# Fitting a nanobody to an MmcQ-like protein

A phenylalanine on a helix of the target, an MmcQ-like protein from Vibrionaceae, offered an aromatic face within a site rich in aspartates and glutamates. The binder was a nanobody (VHH). Every structure described here was computed, and every binding outcome is a prediction from those models rather than a measurement.

Target sequence: MNNLQLAKFLDTFVSAESGYPFGPEALVYKVKGKMFAILAMREGREYVTLKVVPEDGEVLTSQFNDITPGYHTNKRHWITIYYPGDVEDGLIEDLCERSYELVVKKLPKSQQATLGV

Starting nanobody: QVQLQESGGGLVQPGGSLRLSCSASGSLSRFDSVGWYRQALGKQRELVANISSRGVLLYIDSVKGRFTISRDNAKNMVYLQMNSLKPEDTAVYFCNARLLTRGRTITLYRYWGQGTQVTVSS

Predicted starting complex, target first:
């Protein structure tokens, strides 16, 4: 996995929009104006920061060397995944999908309906 | 043991339509997502469309507006409606199901069907 590959995957998400609201170092994916993924680099390693349920974040950070609490985000509700590393591409993709779901679930129901949920 | 079975593939002319179906030996509602991948000759398998258990939809750019994934939990089926088919859509299409389990660890299981051939040619 690398940031280019993951960005191509994130572009498949319905109504996902990307940009650089914090400057050129971090690519941010949003759905209906709410962030669900942040792609960047730290100390030569590429990473993604994703929203999680806190209980899942606790398991993931314990289970994987390359998953840490969210960098520059709420550490209970976000994780950071470095790659390449001990996290398989498929799991990174599934966690992206889960982050999107968590964000969409908190949108007003009228906005959820426009996403087909 | 989960078994996935695809149907609905075949030969169609450019501009035509096909509907692919995927069924499972157990309930499809237990999976976190179900979707379609395709593999053209000499290429790597690629995502086409995916639907999560909560209805999150994913499509690659080349199929947006032409393909529609849908889920019928009552019939235990996932469908891919393919309209305005092009020769570049020619591939083996695979149903894929993903299950994320939670316990002492979080584990992702992936299940694949055998594939169904779609050929778009005049």
């Amino acid at each position: 996995m690398n940031n280019l590959q993951l960005a191509k995957f994130l572009d498949t998400f319905v109504s996902a929009e990307s940009g650089y609201p914090f400057g050129p170092e971090a690519l941010v994916y949003k759905v209906k104006g709410k962030m669900f993924a942040i792609l960047a680099m730290r100390e030569g390693r590429e990473y993604v920061t994703l929203k999680v349920v806190p209980e899942d974040g606790e398991v993931l950070t314990s289970q994987f060397n390359d998953i840490t609490p969210g960098y520059h985000t709420n550490k209970r509700h976000w994780i950071t995944i470095y790659y390449p590393g001990d996290v398989e591409d498929g799991l990174i993709e599934d966690l992206c999908e889960r982050s999107y779901e968590l964000v969409v679930k908190k949108l007003p129901k009228s906005q959820q309906a426009t996403l087909g949920v | 043991q989960v078994q996935l079975q695809e149907s609905g593939g075949g030969l169609v002319q450019p501009g035509g339509s096909l509907r692919l179906s995927c069924s499972a030996s157990g309930s499809l509602s237990r999976f976190d997502s179900v979707g379609w991948y395709r593999q053209a000759l000499g290429k790597q398998r690629e995502l086409v469309a995916n639907i999560s258990s909560r209805g999150v939809l994913l499509y690659i750019d080349s199929v947006k507006g032409r393909f529609t994934i849908s889920r019928d939990n009552a019939k235990n089926m996932v469908y891919l409606q393919m309209n305005s088919l092009k020769p570049e859509d020619t591939a083996v299409y695979f149903c894929n199901a993903r299950l994320l389990t939670r316990g002492r660890t979080i584990t992702l299981y992936r299940y694949w069907g055998q594939g169904t051939q779609v050929t778009v040619s005049s």

Residues are numbered sequentially along each chain, not by an antibody scheme. Of the nanobody's three binding loops, CDR2 and CDR3 made most of the starting contacts.

## Step 1: Arg54Asp and Arg110Ala

In CDR2, Arg54 lay against the target's Glu101, near the like charges of target Arg98 and Lys105. In CDR3, Arg110 only grazed target Gly90. Predicted affinity after Arg54Asp and Arg110Ala stood far below that of the starting design.

The variant had no reliable pose. Aspartate might have been expected to suit its positive neighbours, but its effect could not be separated from the loss of Arg110.

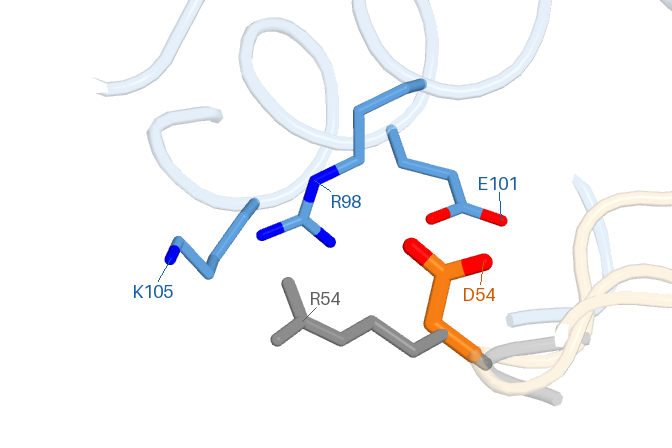
Arg54Asp is overlaid on the earlier pose, with the old side chain gray, the new one orange, and target Arg98, Glu101 and Lys105 blue. Each close-up shows one of several predicted models, with close polar atoms joined by dashes; the text follows the consensus of the predictions, so the two can differ.

## Step 2: Ser52Lys and Leu58Gly

Both changes fell in CDR2, where Ser52 hydrogen-bonded to target Glu101 and Leu58 nestled against target Phe9, Thr12 and Phe13. Set against the starting design, the variant's computed affinity came out behind.

Its placement on the target was uncertain. Glycine removed a nonpolar side chain from an aromatic patch, and lysine may have been too long to replace serine.

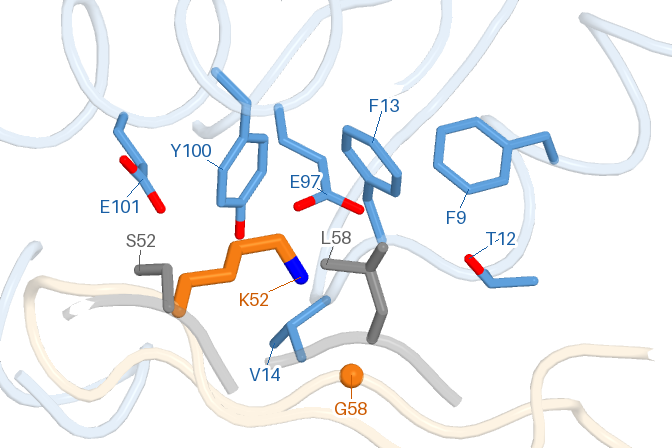
Ser52Lys and Leu58Gly are shown with target Phe9, Thr12, Phe13 and Glu101.

## Step 3: Ile106Glu

Ile106 in CDR3 rested on the target's Asp56, Val59 and Leu60, while its backbone hydrogen-bonded to target Gln63. The prediction for Ile106Glu was much poorer binding.

No dependable complex emerged. A carboxylate was probably ill suited to lying against nonpolar side chains and beside another acid.

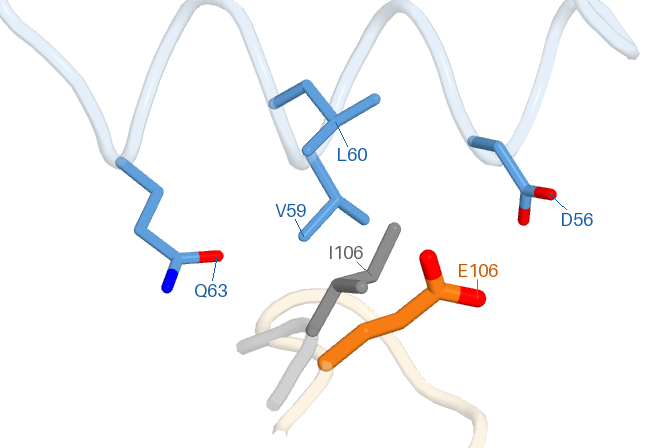
Ile106Glu is overlaid on the earlier pose beside target Asp56, Val59, Leu60 and Gln63.

## Step 4: Arg110Asp

This change reversed the charge of the binder's Arg110, which had only brushed target Gly90. For modelled binding to the target, Arg110Asp was highly detrimental.

The pose was unresolved, and so faint a contact could not explain the loss. Arginine may have supplied longer-range attraction to the acidic site, which would also fit the result with alanine in step 1.

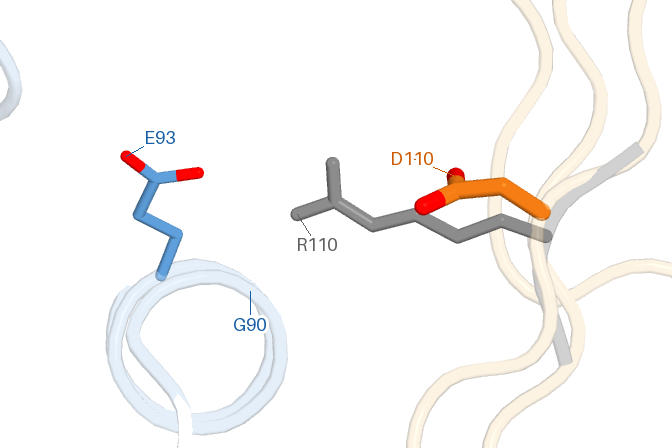
Arg110Asp is overlaid on the earlier pose near target Gly90 and Glu93.

## Step 5: Arg54Gly and Leu58Glu

Arg54Gly removed the binder side chain lying against target Glu101, and Leu58Glu replaced the one covering target Phe9, Thr12 and Phe13. When both were introduced into the starting design, predicted binding declined sharply.

The variant could not be placed with confidence. Burying a charge against phenylalanines was a plausible cost, although this step isolated neither change.

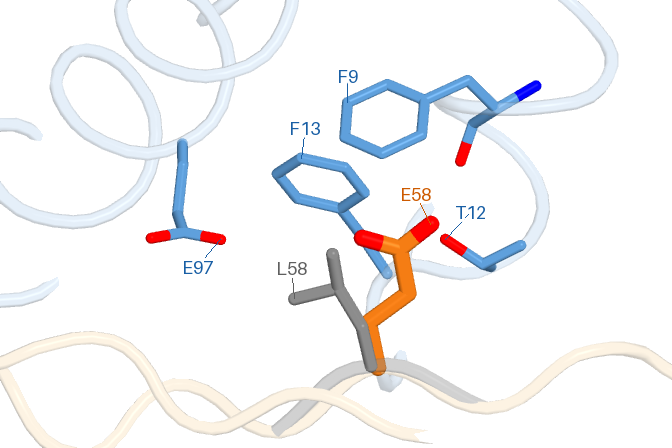
Leu58Glu is overlaid on the earlier pose with target Phe9, Thr12, Phe13 and Glu97.

## Step 6: Leu57Phe and Leu100Lys

Leu57 in CDR2 touched target Val14, and their backbones were hydrogen-bonded. Leu100 in CDR3 lightly contacted target Leu91 and Asp94. The variant was predicted to be strongly affinity-lowering.

Without a trustworthy pose, the cause remained open. The ring may have crowded the backbone pairing, or lysine may have fitted poorly beside the target's leucine.

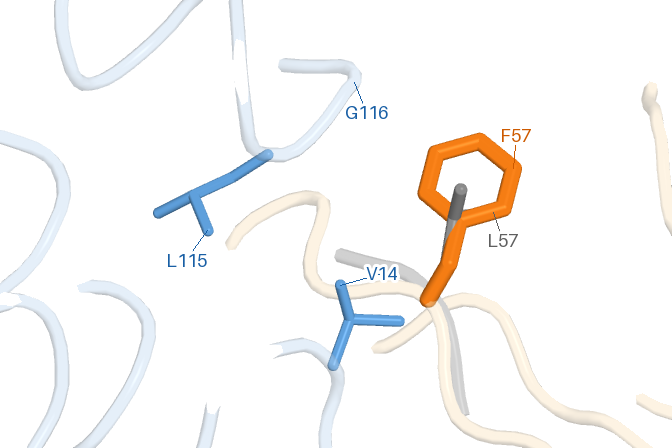
Leu57Phe is overlaid on the earlier pose near target Val14, Leu115 and Gly116.

## Step 7: Leu58Asn and Tyr59Pro

The binder's Leu58 covered the target's phenylalanine patch, while its neighbour Tyr59 leaned on target Val14 and paired backbone to backbone with target Thr12. Expected affinity after Leu58Asn and Tyr59Pro stood far below that of the starting design.

No clear binding arrangement was found. Proline restricts the backbone and lacks an amide hydrogen, so it could have disrupted the pairing, while polar asparagine probably made a poor partner for the rings.

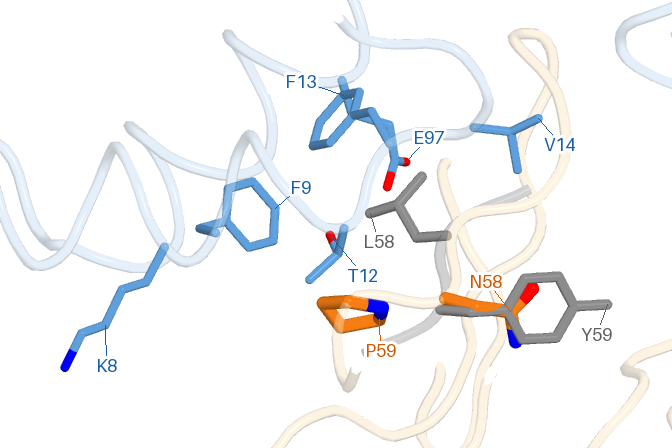
Leu58Asn and Tyr59Pro are overlaid on the earlier pose with target Phe9, Thr12, Phe13 and Val14.

## Step 8: Leu58Gly

Here the binder's Leu58, in contact with target Phe9, Thr12 and Phe13, was changed alone. The variant's predicted affinity came out behind that of the starting design.

Its pose was uncertain. Removing this side chain was enough to cause a decline without the Ser52Lys of step 2, most likely through lost hydrophobic packing.

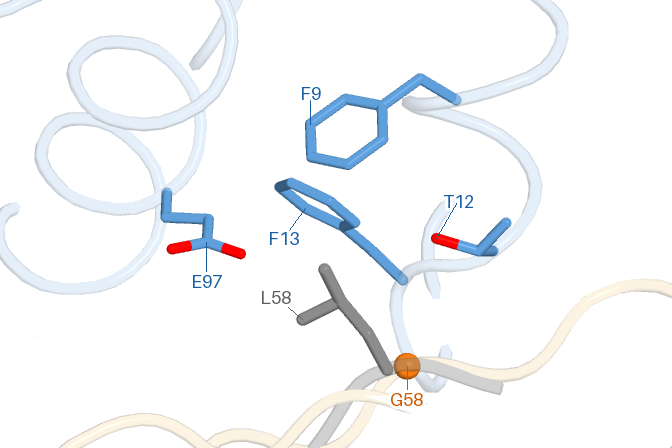
Leu58Gly is shown with target Phe9, Thr12, Phe13 and Glu97.

## Step 9: Asp32Ser

Asp32 in CDR1 had made no persistent contact with the target. The computed result of Asp32Ser was greatly improved binding.

Ser32 formed a hydrogen bond to target Asp94. The change probably helped in two ways, removing a negative charge that faced an acidic surface and supplying a small hydrogen-bond donor. Asp32Ser was carried forward, and this variant became the best design so far.

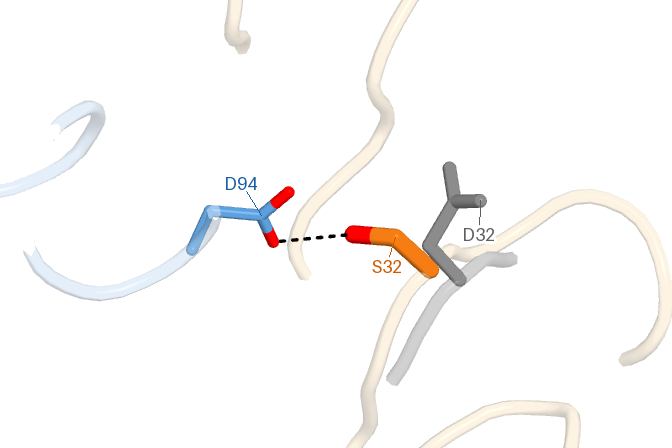
Asp32Ser is shown beside target Asp94.

## Step 10: Tyr59Ser and Arg102Val

The binder's Tyr59 touched target Val14 and bonded to the backbone of target Thr12. In CDR3, Arg102 lay against target Asp56 in a salt bridge, close to target Arg98. As far as predicted binding went, Tyr59Ser with Arg102Val was very detrimental relative to the best design so far.

The complex was poorly defined. Serine could in principle keep the backbone bond, so the likelier costs were the missing ring, the missing salt bridge, or both.

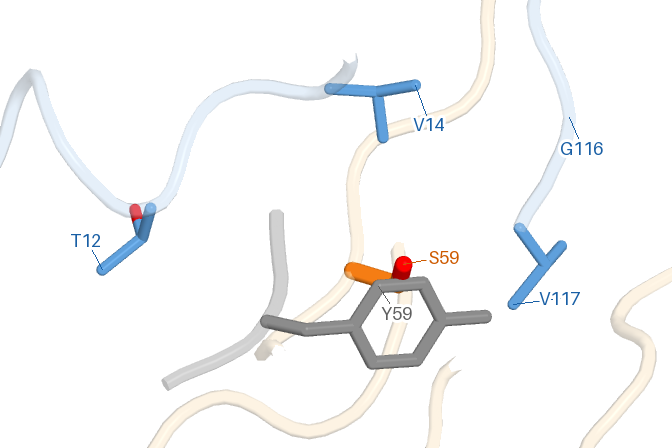
Tyr59Ser is shown with target Thr12, Val14, Gly116 and Val117.

## Step 11: Ser32Gly and Arg102Ser

The binder's Ser32 hydrogen-bonded to target Asp94, and its Arg102 paired with target Asp56. When Ser32Gly and Arg102Ser entered the best design so far, modelled binding fell steeply.

No convincing pose remained. Each change removed a partner for a target aspartate, so either could have contributed.

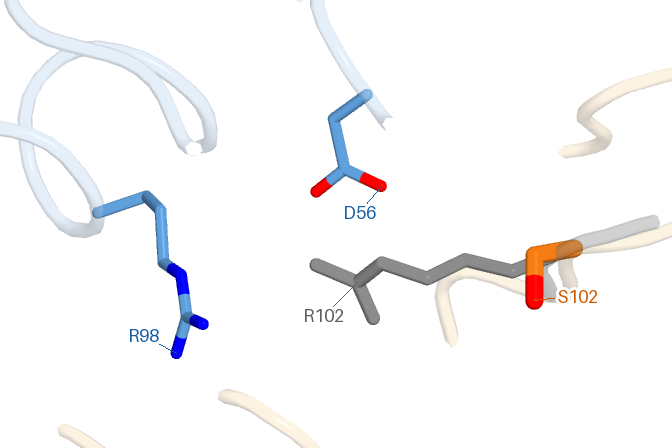
Arg102Ser is overlaid on the earlier pose beside target Asp56 and Arg98.

## Step 12: Arg30Ser

Arg30 in CDR1 had no lasting contact with the target. Against the best design so far, the prediction classed Arg30Ser as affinity-lowering.

Ser30 likewise made no steady contact, although elsewhere the binder's Leu108 gained packing against target Leu91. These contacts did not explain the decline.

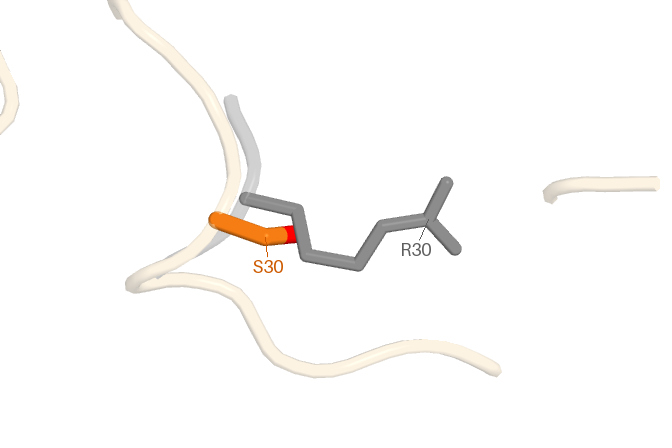
Arg30Ser is shown with no target residue near enough to draw.

## Step 13: Leu100Phe and Thr105Asp

In CDR3, Leu100 skimmed target Leu91 and Asp94, and Thr105 rested on target Gln63. Computed affinity after Leu100Phe and Thr105Asp stood far below that of the best design so far.

Phe100 pressed against target Leu91, Leu95 and Arg98, Asp105 still touched Gln63, and the binder's Arg54 was no longer close to target Arg98. These apparently helpful shifts did not account for the loss. Perhaps the ring strained the loop, or the acidic site repelled the added aspartate.

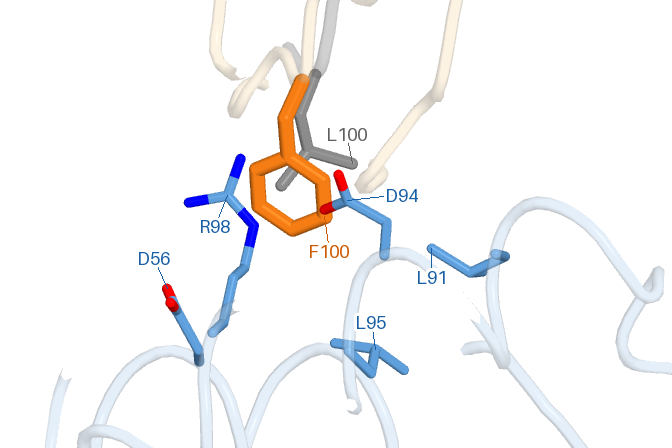
Leu100Phe is shown among target Asp56, Leu91, Asp94, Leu95 and Arg98.

## Step 14: Ser53Arg

Ser53 in CDR2 only just reached target Glu101. Set against the best design so far, the predicted affinity of the Ser53Arg variant came out far behind.

Arg53 formed a salt bridge with target Asp94, but the nanobody adopted a different pose. The long side chain may have been incompatible with the original fit, a cost that the new ion pair apparently did not repay.

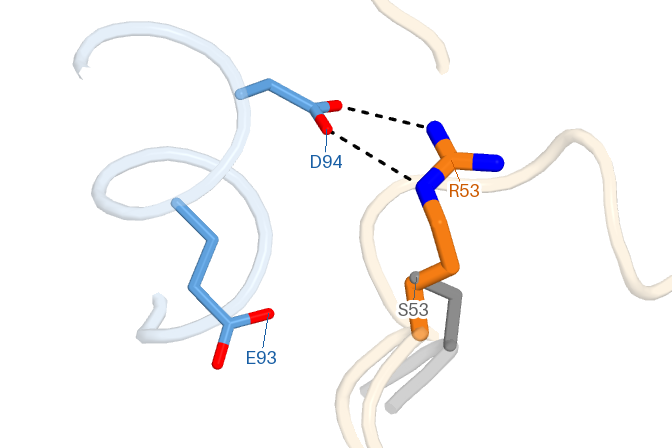
Ser53Arg is shown near target Glu93 and Asp94, with the old binder overlaid on the new pose.

## Step 15: Arg30Ser and Arg54Gly

The binder's Arg30 had no steady target partner. Its Arg54 now engaged target Glu101 through packing, a salt bridge and a backbone hydrogen bond, but remained near target Arg98 and Lys105. The predicted result of Arg30Ser with Arg54Gly was much better binding than in the best design so far.

Gly54 kept the backbone bond to Glu101, and the binder's Leu108 gained contact with target Leu91. Because Arg30Ser alone had produced that same contact and fared worse, the comparison pointed to Arg54Gly, at least in this background. Relief of charge repulsion probably outweighed the lost salt bridge, which also made Leu58Glu the likelier culprit in step 5. Both Arg30Ser and Arg54Gly were carried forward.

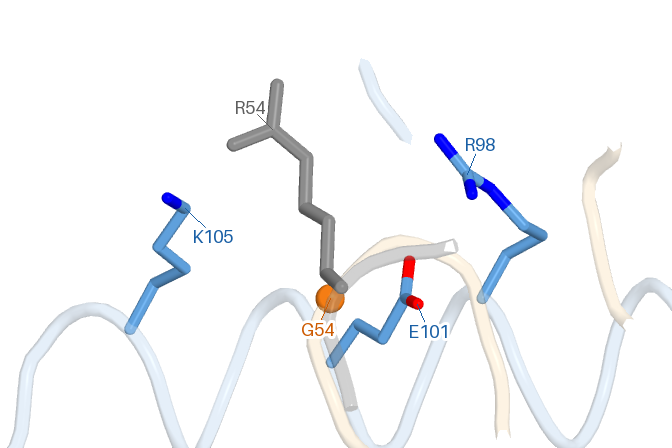
Arg54Gly is shown with target Arg98, Glu101 and Lys105.

## Step 16: Tyr59His and Leu100His

The binder's Tyr59 lay against target Val14 and paired with the backbone of target Thr12, while its Leu100 grazed target Leu91 and Asp94. Relative to the best design so far, the double histidine variant was modelled as strongly affinity-lowering.

It had no well-defined pose. The more polar histidines may have suited the target's valine and leucine poorly, but neither change was tested alone.

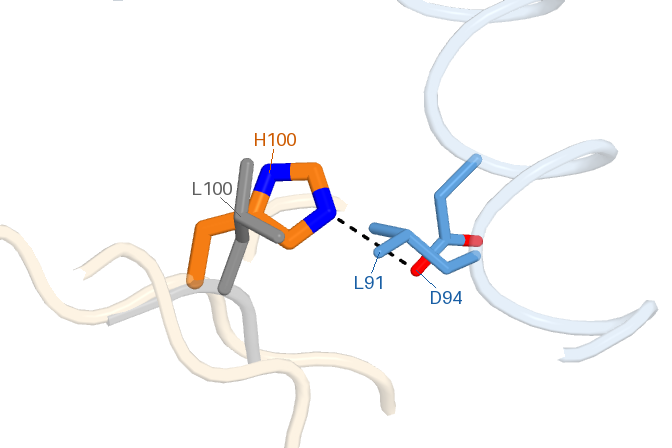
Leu100His is shown beside target Leu91 and Asp94.

## The final design and what the target favored

The overall best design came from step 15. It carried Arg30Ser, Asp32Ser and Arg54Gly, had a confidently modelled interface, and was predicted to bind far better than the starting nanobody.

Final sequence: QVQLQESGGGLVQPGGSLRLSCSASGSLSSFSSVGWYRQALGKQRELVANISSGGVLLYIDSVKGRFTISRDNAKNMVYLQMNSLKPEDTAVYFCNARLLTRGRTITLYRYWGQGTQVTVSS

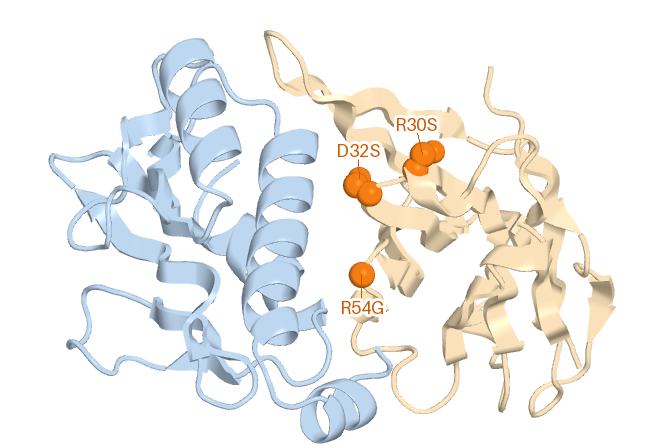
The final complex is shown with the target pale blue, the binder pale orange, and the side chains that differ from the start as orange spheres.

Along the target's charged helix, the predictions favored small, neutral binder residues: serine at 32 to bond with target Asp94, and glycine at 54 beside target Arg98 and Lys105. The binder's Asn50, Ser52 and Arg98 supplied further partners for that helix's acids. Ser30 was carried along without evidence of a benefit of its own.

On the nonpolar patches, they favored keeping the binder's Leu58 against target Phe9 and Phe13, and its Ile106 against target Val59 and Leu60. Keeping the binder's Leu57 and Tyr59 along the target's backbone, Leu100 near target Leu91, and Arg102 opposite target Asp56 also appeared preferable, though that evidence came only from paired changes.

The predictions argued against acids at binder positions 32, 106 and 110, and against a long arginine at 53. Overall, they favored preserving the hydrophobic contacts and backbone pairing while removing charges that faced like charges on the target.